# Design review: a minibinder against antitermination protein Q

The target was bacteriophage antitermination protein Q from Aeromonas, possibly a single domain of it. Its site was mostly helical, a hydrophobic surface bordered by polar and charged side chains.

Target sequence: MREQEIAFWRLEIQRAYQTAVAPTTRDCNNDGGPSVPGSRVLITQAQLDASRMLRFIPRLPVQNANWLHFAYATEYQQSFHDVLAMWLFVTDSEHMQLHESTKKTLLDLCSAALTHRRNELQGIQDADQFSSAALARRVGLANPSPASWSKSRWAPRWRRLLERLDNIDRHSIEQLVELRKLIRHCQEIVNKCQPNRNPISRI

Starting design, a 72-residue minibinder: MSEPRRKALEVVEALRADPQFSAEEVASYEANVNEAPDAEELLPRFRDLFKIRGEQGALSPELKARLDRIFA

Predicted complex (target, then binder):
Amino acid sequence: MREQEIAFWRLEIQRAYQTAVAPTTRDCNNDGGPSVPGSRVLITQAQLDASRMLRFIPRLPVQNANWLHFAYATEYQQSFHDVLAMWLFVTDSEHMQLHESTKKTLLDLCSAALTHRRNELQGIQDADQFSSAALARRVGLANPSPASWSKSRWAPRWRRLLERLDNIDRHSIEQLVELRKLIRHCQEIVNKCQPNRNPISRI
Amino acid sequence: MSEPRRKALEVVEALRADPQFSAEEVASYEANVNEAPDAEELLPRFRDLFKIRGEQGALSPELKARLDRIFA
């Protein structure tokens, strides 16, 4: 999938989560329908579209669904964060050869990478927590600074974690889009097979 | 199946039996157990995660006792 398509779908997924949780006090009449009280439910077309999009996510592989929920939901969900942090750690074979105290630091970096990547996707400023100097303090470097971070064994691991999350994000989006295309295609086939659609063929 | 992976699945079953954990959360931890290439890491990481939850008061006494037996 091309970069422009990924950027489009990132915005669509974010919009879906925002629309699904936004309170609706008045329908904006997106389809021009009537506004007569008591004659219809006050659910916007945008809320219906968001609900449809979000219903596809649980059908993805569980870790890709968890990533989309964690990264794109408007509220921070600790349960998804914790599951994903463990997942990142246990599936990375480079981490398994470390001393136990170093493994605990690495699990903390997995946790930090998840939060930082979510913040980037959500437009949240976080340099006070995840700058090079802040990360140097987090992993306990003796003289924490951007220079000591860049020379540390942690800087390349951090970059690989962020790159891995970018790959997980892109893959999750690609899976969601392919699932959505498949379901729409199946609906089109069903609609074309309605018995009364072609009465001449019955002759 | 390896013994560390079997012990990790016991953790998953303990979570499944506890009503505070959603089916989604349990399935997510089960996926972690099944996908881990090195099962030796599963129990120490579960211990680390649930130690924090226990300190925050987020585990029932029954679940905490069951997990402590698995971690022993």

All structures and binding outcomes here were predicted by computer, and none was measured. Each mutant was made from the best design so far, the incumbent, and compared with it.

## D38I + E41F

In binder helix 3, Asp38 lay against target Met96, while Glu41 touched target Phe89 and formed a salt bridge with Lys103. The pair of edits was a large predicted loss for binding.

The mutant could not be placed reliably on the target. Losing the salt bridge may have contributed, but neither edit was tested alone.

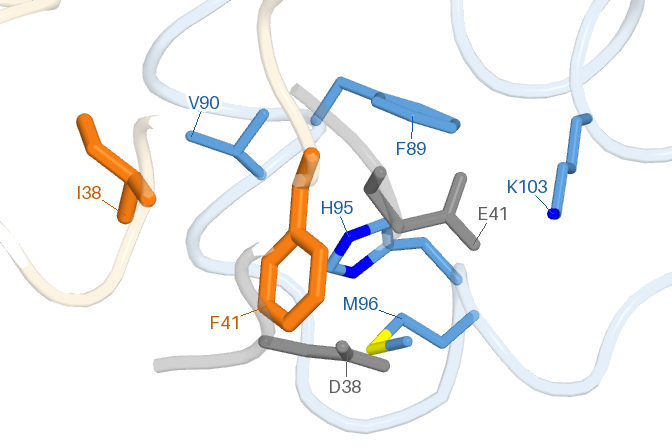
E41F and D38I near target Phe89, Met96 and Lys103, with old side chains gray, new ones orange and target residues blue. In every panel, a dashed line is a polar contact in that particular model; the discussion ignores those that don't recur across predictions.

## Y29Q + R45Y

Binder Tyr29, in helix 2, rested on target Val83 and Met86. Arg45, in helix 3, touched target Met86 and Phe89 and paired with Glu100. Carrying these edits, the design was probably a far weaker binder than the incumbent in the model.

No dependable binding arrangement emerged. Removing both an aromatic cover for hydrophobic residues and a charge pair plausibly left too little to hold the helices in place.

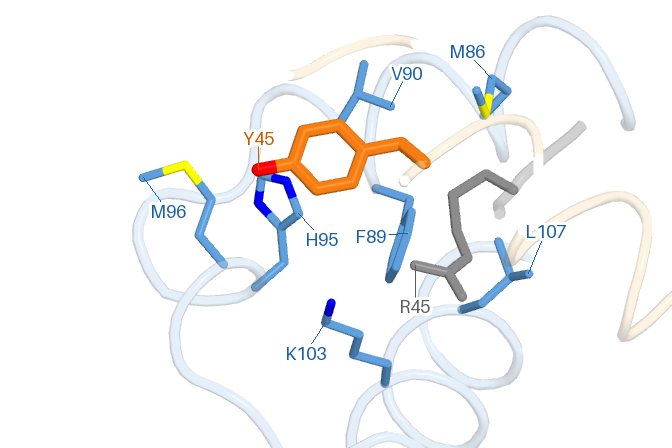
R45Y among target residues including Met86, Phe89 and Val90.

## N32W + R45N

Binder Asn32, in helix 2, hydrogen-bonded to target Gln63 and the Val83 backbone and touched Trp87. Binder Arg45 still bridged to target Glu100. Against the target, this mutant was a predicted regression from the incumbent.

The binder shifted. Trp32 spread over target Gln63, Val83, Met86 and Trp87, and Asn45 bonded to the target's Val90 backbone. The added packing apparently did not repay the polar contacts given up.

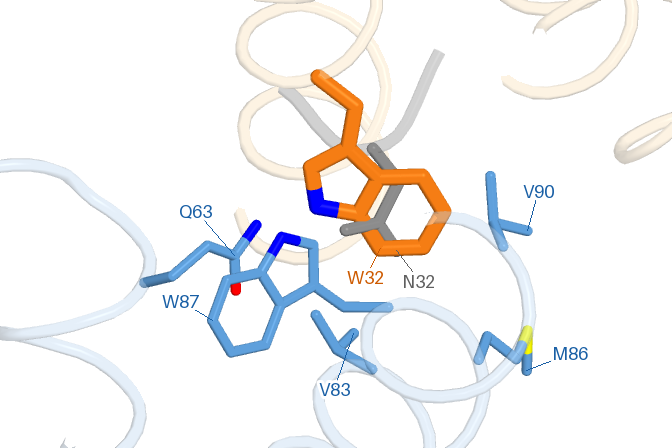
N32W beside target Gln63, Val83, Met86 and Trp87.

## D38W + L49F

In binder helix 3, Asp38 touched target Met96, and Leu49 touched target Met86. Carrying both edits, the binder formed a predicted interaction far stronger than the incumbent's, and it became the new incumbent.

In a shifted pose, Phe49 reached target Phe89 and Leu107 as well as Met86. Binder Arg45 now hydrogen-bonded to the target backbone at Val90 and Asp92. Trp38 had no consistent partner, so a better fit of the phenyl ring to this hydrophobic patch seemed the likelier explanation, although the edits were not separated.

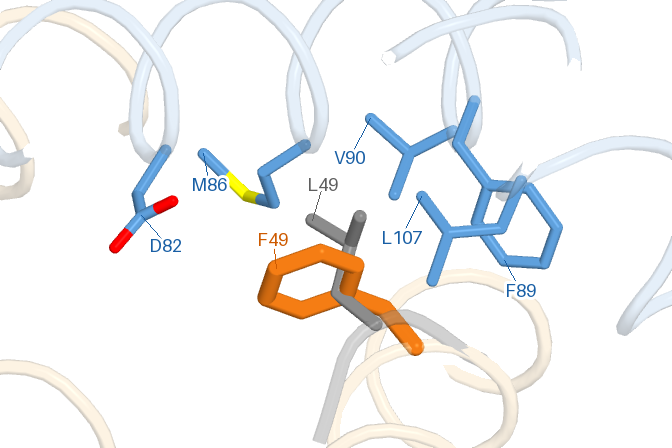
L49F near target Met86, Phe89 and Leu107, with the old binder overlaid on the new pose.

## E35M + F49Y

Glu35, in a binder loop, only grazed target Gln63, while Phe49 sat against target Met86, Phe89 and Leu107. Together the edits were a computed loss for binding.

The binder adopted a different pose, with Met35 on target Phe89. Tyr49 lay by target Phe80 and Val83 and hydrogen-bonded to Asn66. Either edit, or their combination, could have favored this rearrangement, so it did not show that tyrosine itself was unsuitable.

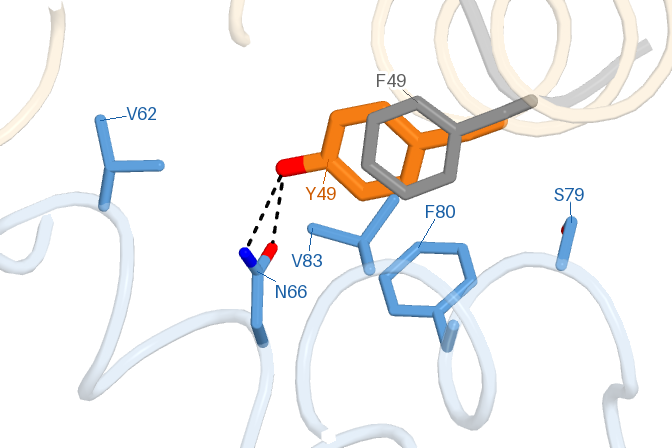
F49Y near target Asn66, Phe80 and Val83, with the old binder overlaid on the new pose.

## E25F + D48G

Binder Glu25, in helix 2, touched target Ser79. Asp48, in helix 3, met target Phe89, hydrogen-bonded to His95 and paired with Lys103, though it lay near the like-charged Glu100. With these edits, the design was expected to be a much weaker binder than the incumbent.

It docked differently, with Phe25 against target Glu5 and Phe8, outside the site, and Gly48 without a lasting contact. Glycine removed the polar links and may also have destabilized the helix, while the new ring may have favored another surface.

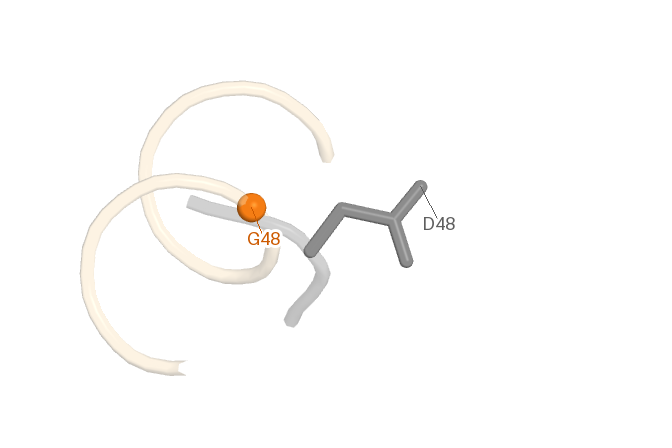
D48G with the old binder overlaid on the new pose and no target residue close enough to draw.

## Y29R + I52D

Binder Tyr29 covered target Val83 and Met86. Ile52, in helix 3, nestled among target Phe89, Lys103, Lys104 and Leu107. The modelled result was a severe regression from the incumbent.

The prediction did not settle on a credible pose. Both edits put charges where nonpolar surfaces had met, and the cost of stripping water from them probably outweighed any attraction between Asp52 and the target's lysines.

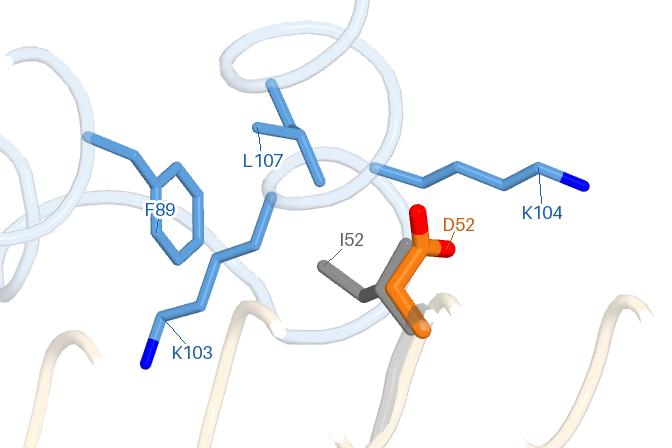
I52D near target Phe89, Lys103, Lys104 and Leu107, with the mutant overlaid on the earlier pose.

## E25Q + A36Y

Binder Glu25 lay against target Ser79, while Ala36, at the start of helix 3, no longer had a regular partner. With these edits, the binder's computed interaction was stronger than the incumbent's, and both were carried forward.

Gln25 touched target Val83 as well as Ser79, and Tyr36 made no stable contact. Elsewhere, the binder's Ser28 backbone bonded to target Gln63, and binder Leu42 met target Val90. A neutral amide may have suited the edge of the hydrophobic surface better than a carboxylate, though an indirect effect of Tyr36 remained possible.

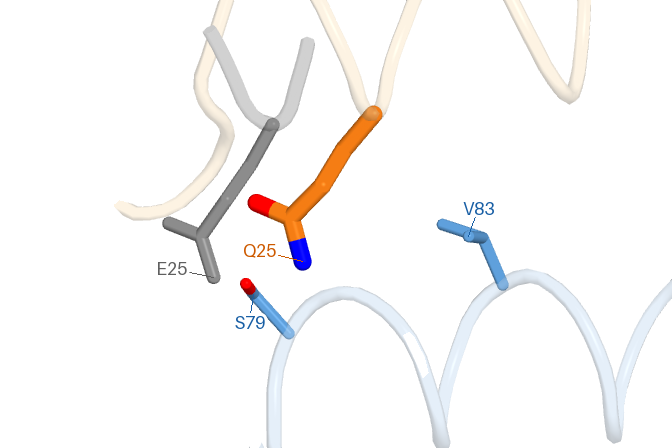
E25Q beside target Ser79 and Val83.

## A27Q + K51H

Binder Ala27, in helix 2, brushed target Val62, and Lys51, in helix 3, formed a salt bridge with target Glu100. The edits were predicted to be binding-neutral and were not kept.

Gln27 made fuller contact with Val62, whereas His51 scarcely reached Glu100. A small gain may have offset a small loss, or neither contact mattered much.

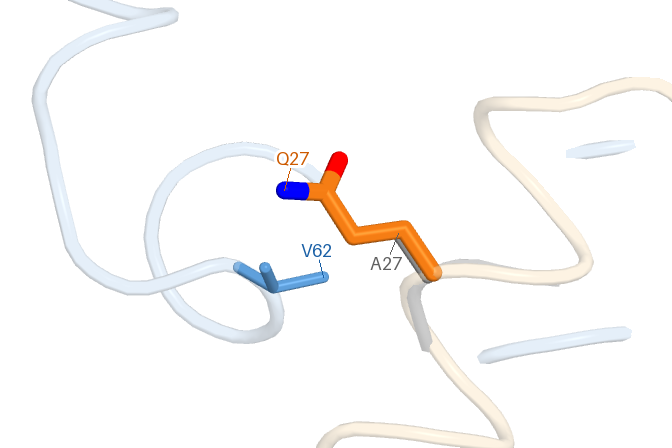
A27Q beside target Val62.

## E24Q + N32L

In binder helix 2, Glu24 had no persistent contact, and Asn32 now only skimmed target Gln63, Met86, Trp87, Val90 and Thr91. Carrying these edits, the design was predicted to be a stronger binder than the incumbent, which it replaced.

Gln24 hydrogen-bonded to target Asn66 and lay against Phe80, while Leu32 settled on target Met86. Both could have helped, the amide by engaging the polar rim and the leucine by replacing an underused polar group beside nonpolar surface.

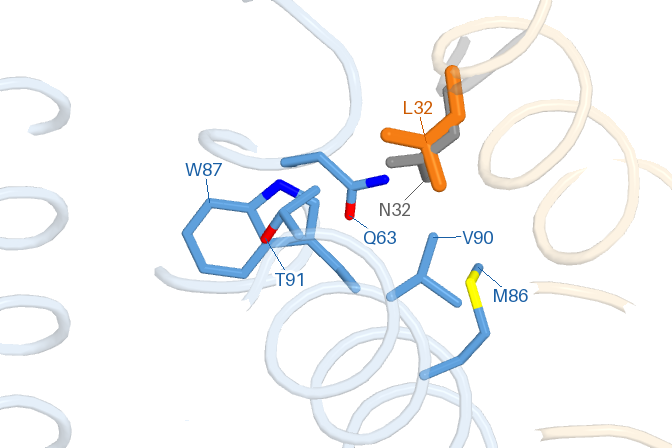
N32L among target Gln63, Met86, Trp87, Val90 and Thr91.

## R45H + F49V

Binder Arg45 bonded to the target backbone at Val90 and Asp92 and lay along His95 and Met96. Phe49 occupied the target's Met86, Phe89 and Leu107 patch. This mutant marked a steep predicted regression from the incumbent.

His45 hydrogen-bonded to target His95 but lost the backbone bonds, and binder Gln24 lost its bond to target Asn66. Val49 kept the same neighbors as phenylalanine, but being smaller and less suited to a helix, it probably filled the space less well.

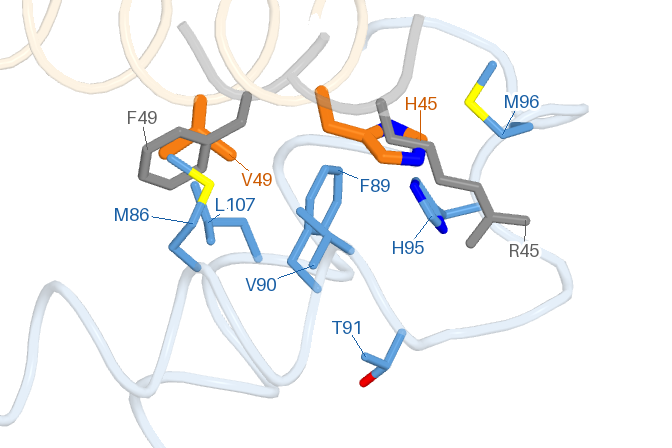
R45H and F49V near target Met86, Phe89, Val90, His95 and Leu107.

## L32F + F49M

Binder Leu32 and Phe49 both leaned on target Met86, with Phe49 extending to Phe89 and Leu107. Carrying these edits, the binder formed a modelled interaction far weaker than the incumbent's.

The pose shifted. Phe32 touched target Met86 and Val90, but Met49 found no steady partner, and the bonds from binder Gln24 to target Asn66 and from binder Ser28 to target Gln63 disappeared. Flexible methionine may have been a poor substitute for a rigid ring, or the bulkier Phe32 may have displaced helix 2.

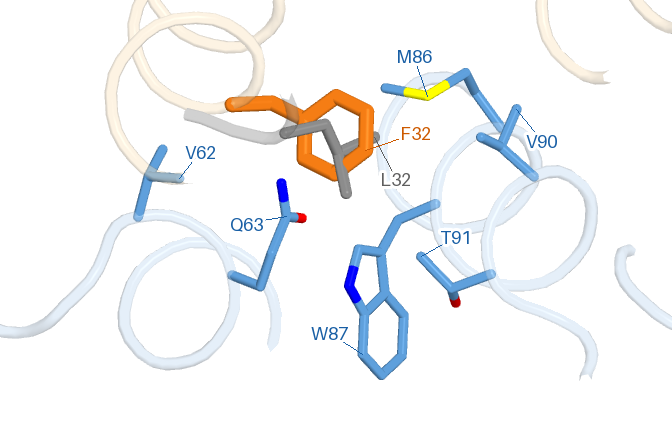
L32F among target residues including Met86, Trp87 and Val90.

## Q25R + F49T

Binder Gln25 rested on target Val83, and Phe49 on target Met86, Phe89 and Leu107. The combination was a heavy loss for predicted binding.

With the binder shifted, Arg25 touched target Ser79. Thr49 met target Asp82 and Met86 but neither Phe89 nor Leu107, and binder Arg45 lost its bond to the target's Val90 backbone. A small polar residue likely could not span the hydrophobic patch, although Arg25 may have shared responsibility.

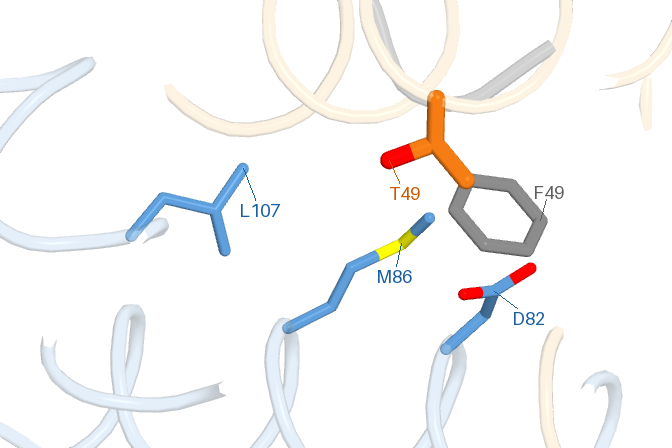
F49T near target Asp82, Met86 and Leu107, with the old binder overlaid on the new pose.

## L9K + Y36H

Neither binder Leu9, in helix 1, nor Tyr36, in helix 3, made sustained contact with the target. With these edits, the design was expected to bind no differently from the incumbent, which stayed.

Lys9 and His36 were likewise unengaged, which probably explained the tolerance and suggested that position 36 did not require tyrosine.

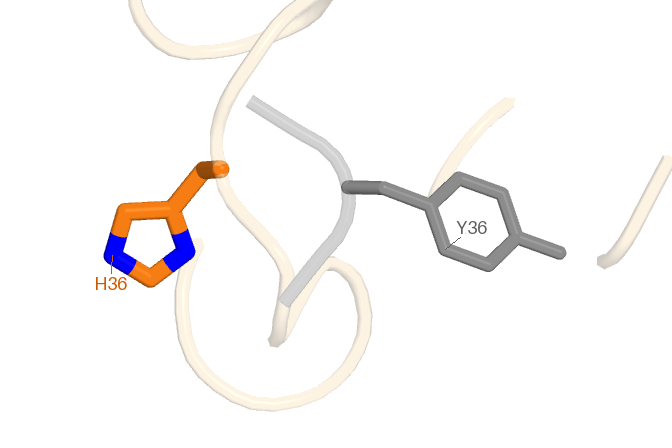
Y36H with the old binder overlaid on the new pose and no target residue near enough to show.

## F49Y + E55I

In binder helix 3, Phe49 contacted target Met86, Phe89 and Leu107, while Glu55 just reached target Lys104. The computed result was essentially no change from the incumbent, and neither edit was kept.

Tyr49 retained phenylalanine's partners, and Ile55 had no firm contact. The patch therefore appeared to accept either ring, suggesting that the E35M + F49Y loss had involved Met35 or that earlier sequence background.

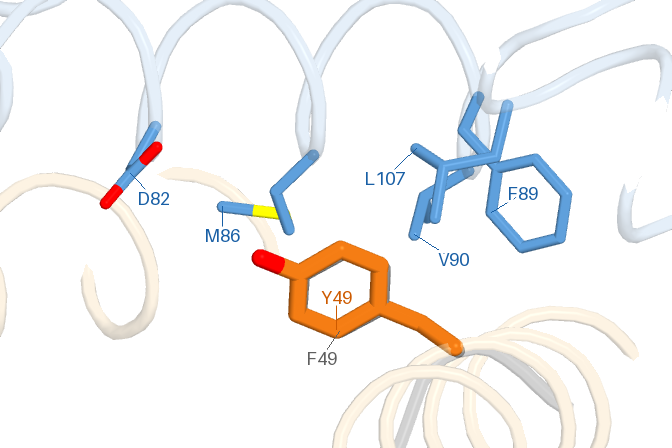
F49Y among target residues including Met86, Phe89 and Leu107.

## L42I + K51R

In binder helix 3, Leu42 touched target Val90, and Lys51 paired with target Glu100. Carrying these edits, the binder formed a predicted interaction that roughly matched the incumbent's, so the incumbent remained.

Ile42 stayed on Val90, Arg51 preserved the salt bridge, and binder Leu32 also reached Val90. Both edits conserved the side chain's chemistry, which likely accounted for the similar result.

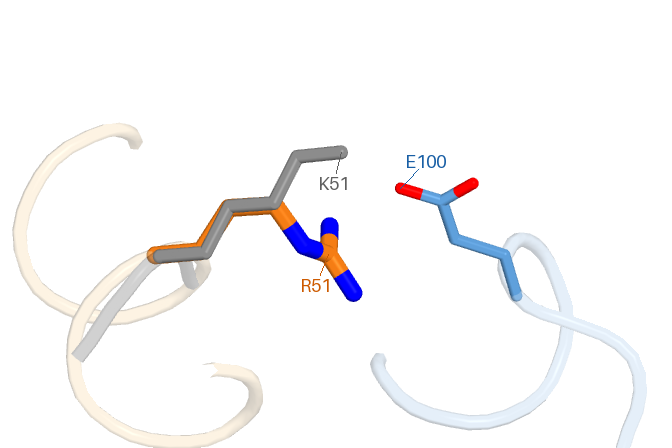
K51R beside target Glu100.

## Final design: E24Q + E25Q + N32L + A36Y + D38W + L49F

The best design overall combined D38W + L49F, E25Q + A36Y and E24Q + N32L. It was predicted to bind far better than the starting design, and its interface was modelled with confidence.

Final sequence: MSEPRRKALEVVEALRADPQFSAQQVASYEALVNEYPWAEELLPRFRDFFKIRGEQGALSPELKARLDRIFA

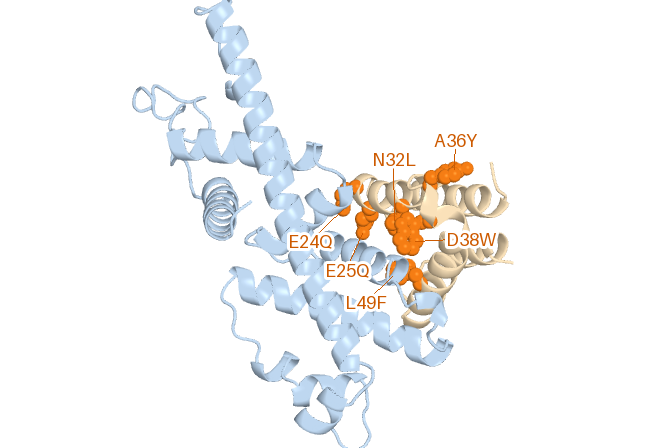
The whole final complex, with the target pale blue, the binder pale orange and side chains that differ from the start as orange spheres.

## What this target wants from a binder

The predictions favored an aromatic ring, phenylalanine or tyrosine, at binder position 49, spanning target Met86, Phe89 and Leu107. Hydrophobic side chains surrounded it: binder Tyr29 and Leu32 on target Met86, binder Leu42 and Phe46 on target Val90, and binder Ile52 by target Phe89 and Leu107.

At one rim, they favored binder Arg45 reaching the target backbone at Val90 and Asp92, and binder Asp48 engaging target His95 and Lys103. At the other, they favored neutral polar residues at binder positions 24, 25 and 28, facing target Gln63, Asn66, Phe80 and Val83. Binder positions 9, 27, 36, 51 and 55 tolerated the substitutions tried.

Because edits came in pairs, these assignments remained inferences. Within that limit, the predictions argued against small or flexible residues at binder position 49, polar or charged replacements for Tyr29 and Ile52, large aromatics at 32, and giving up Arg45 or Asp48.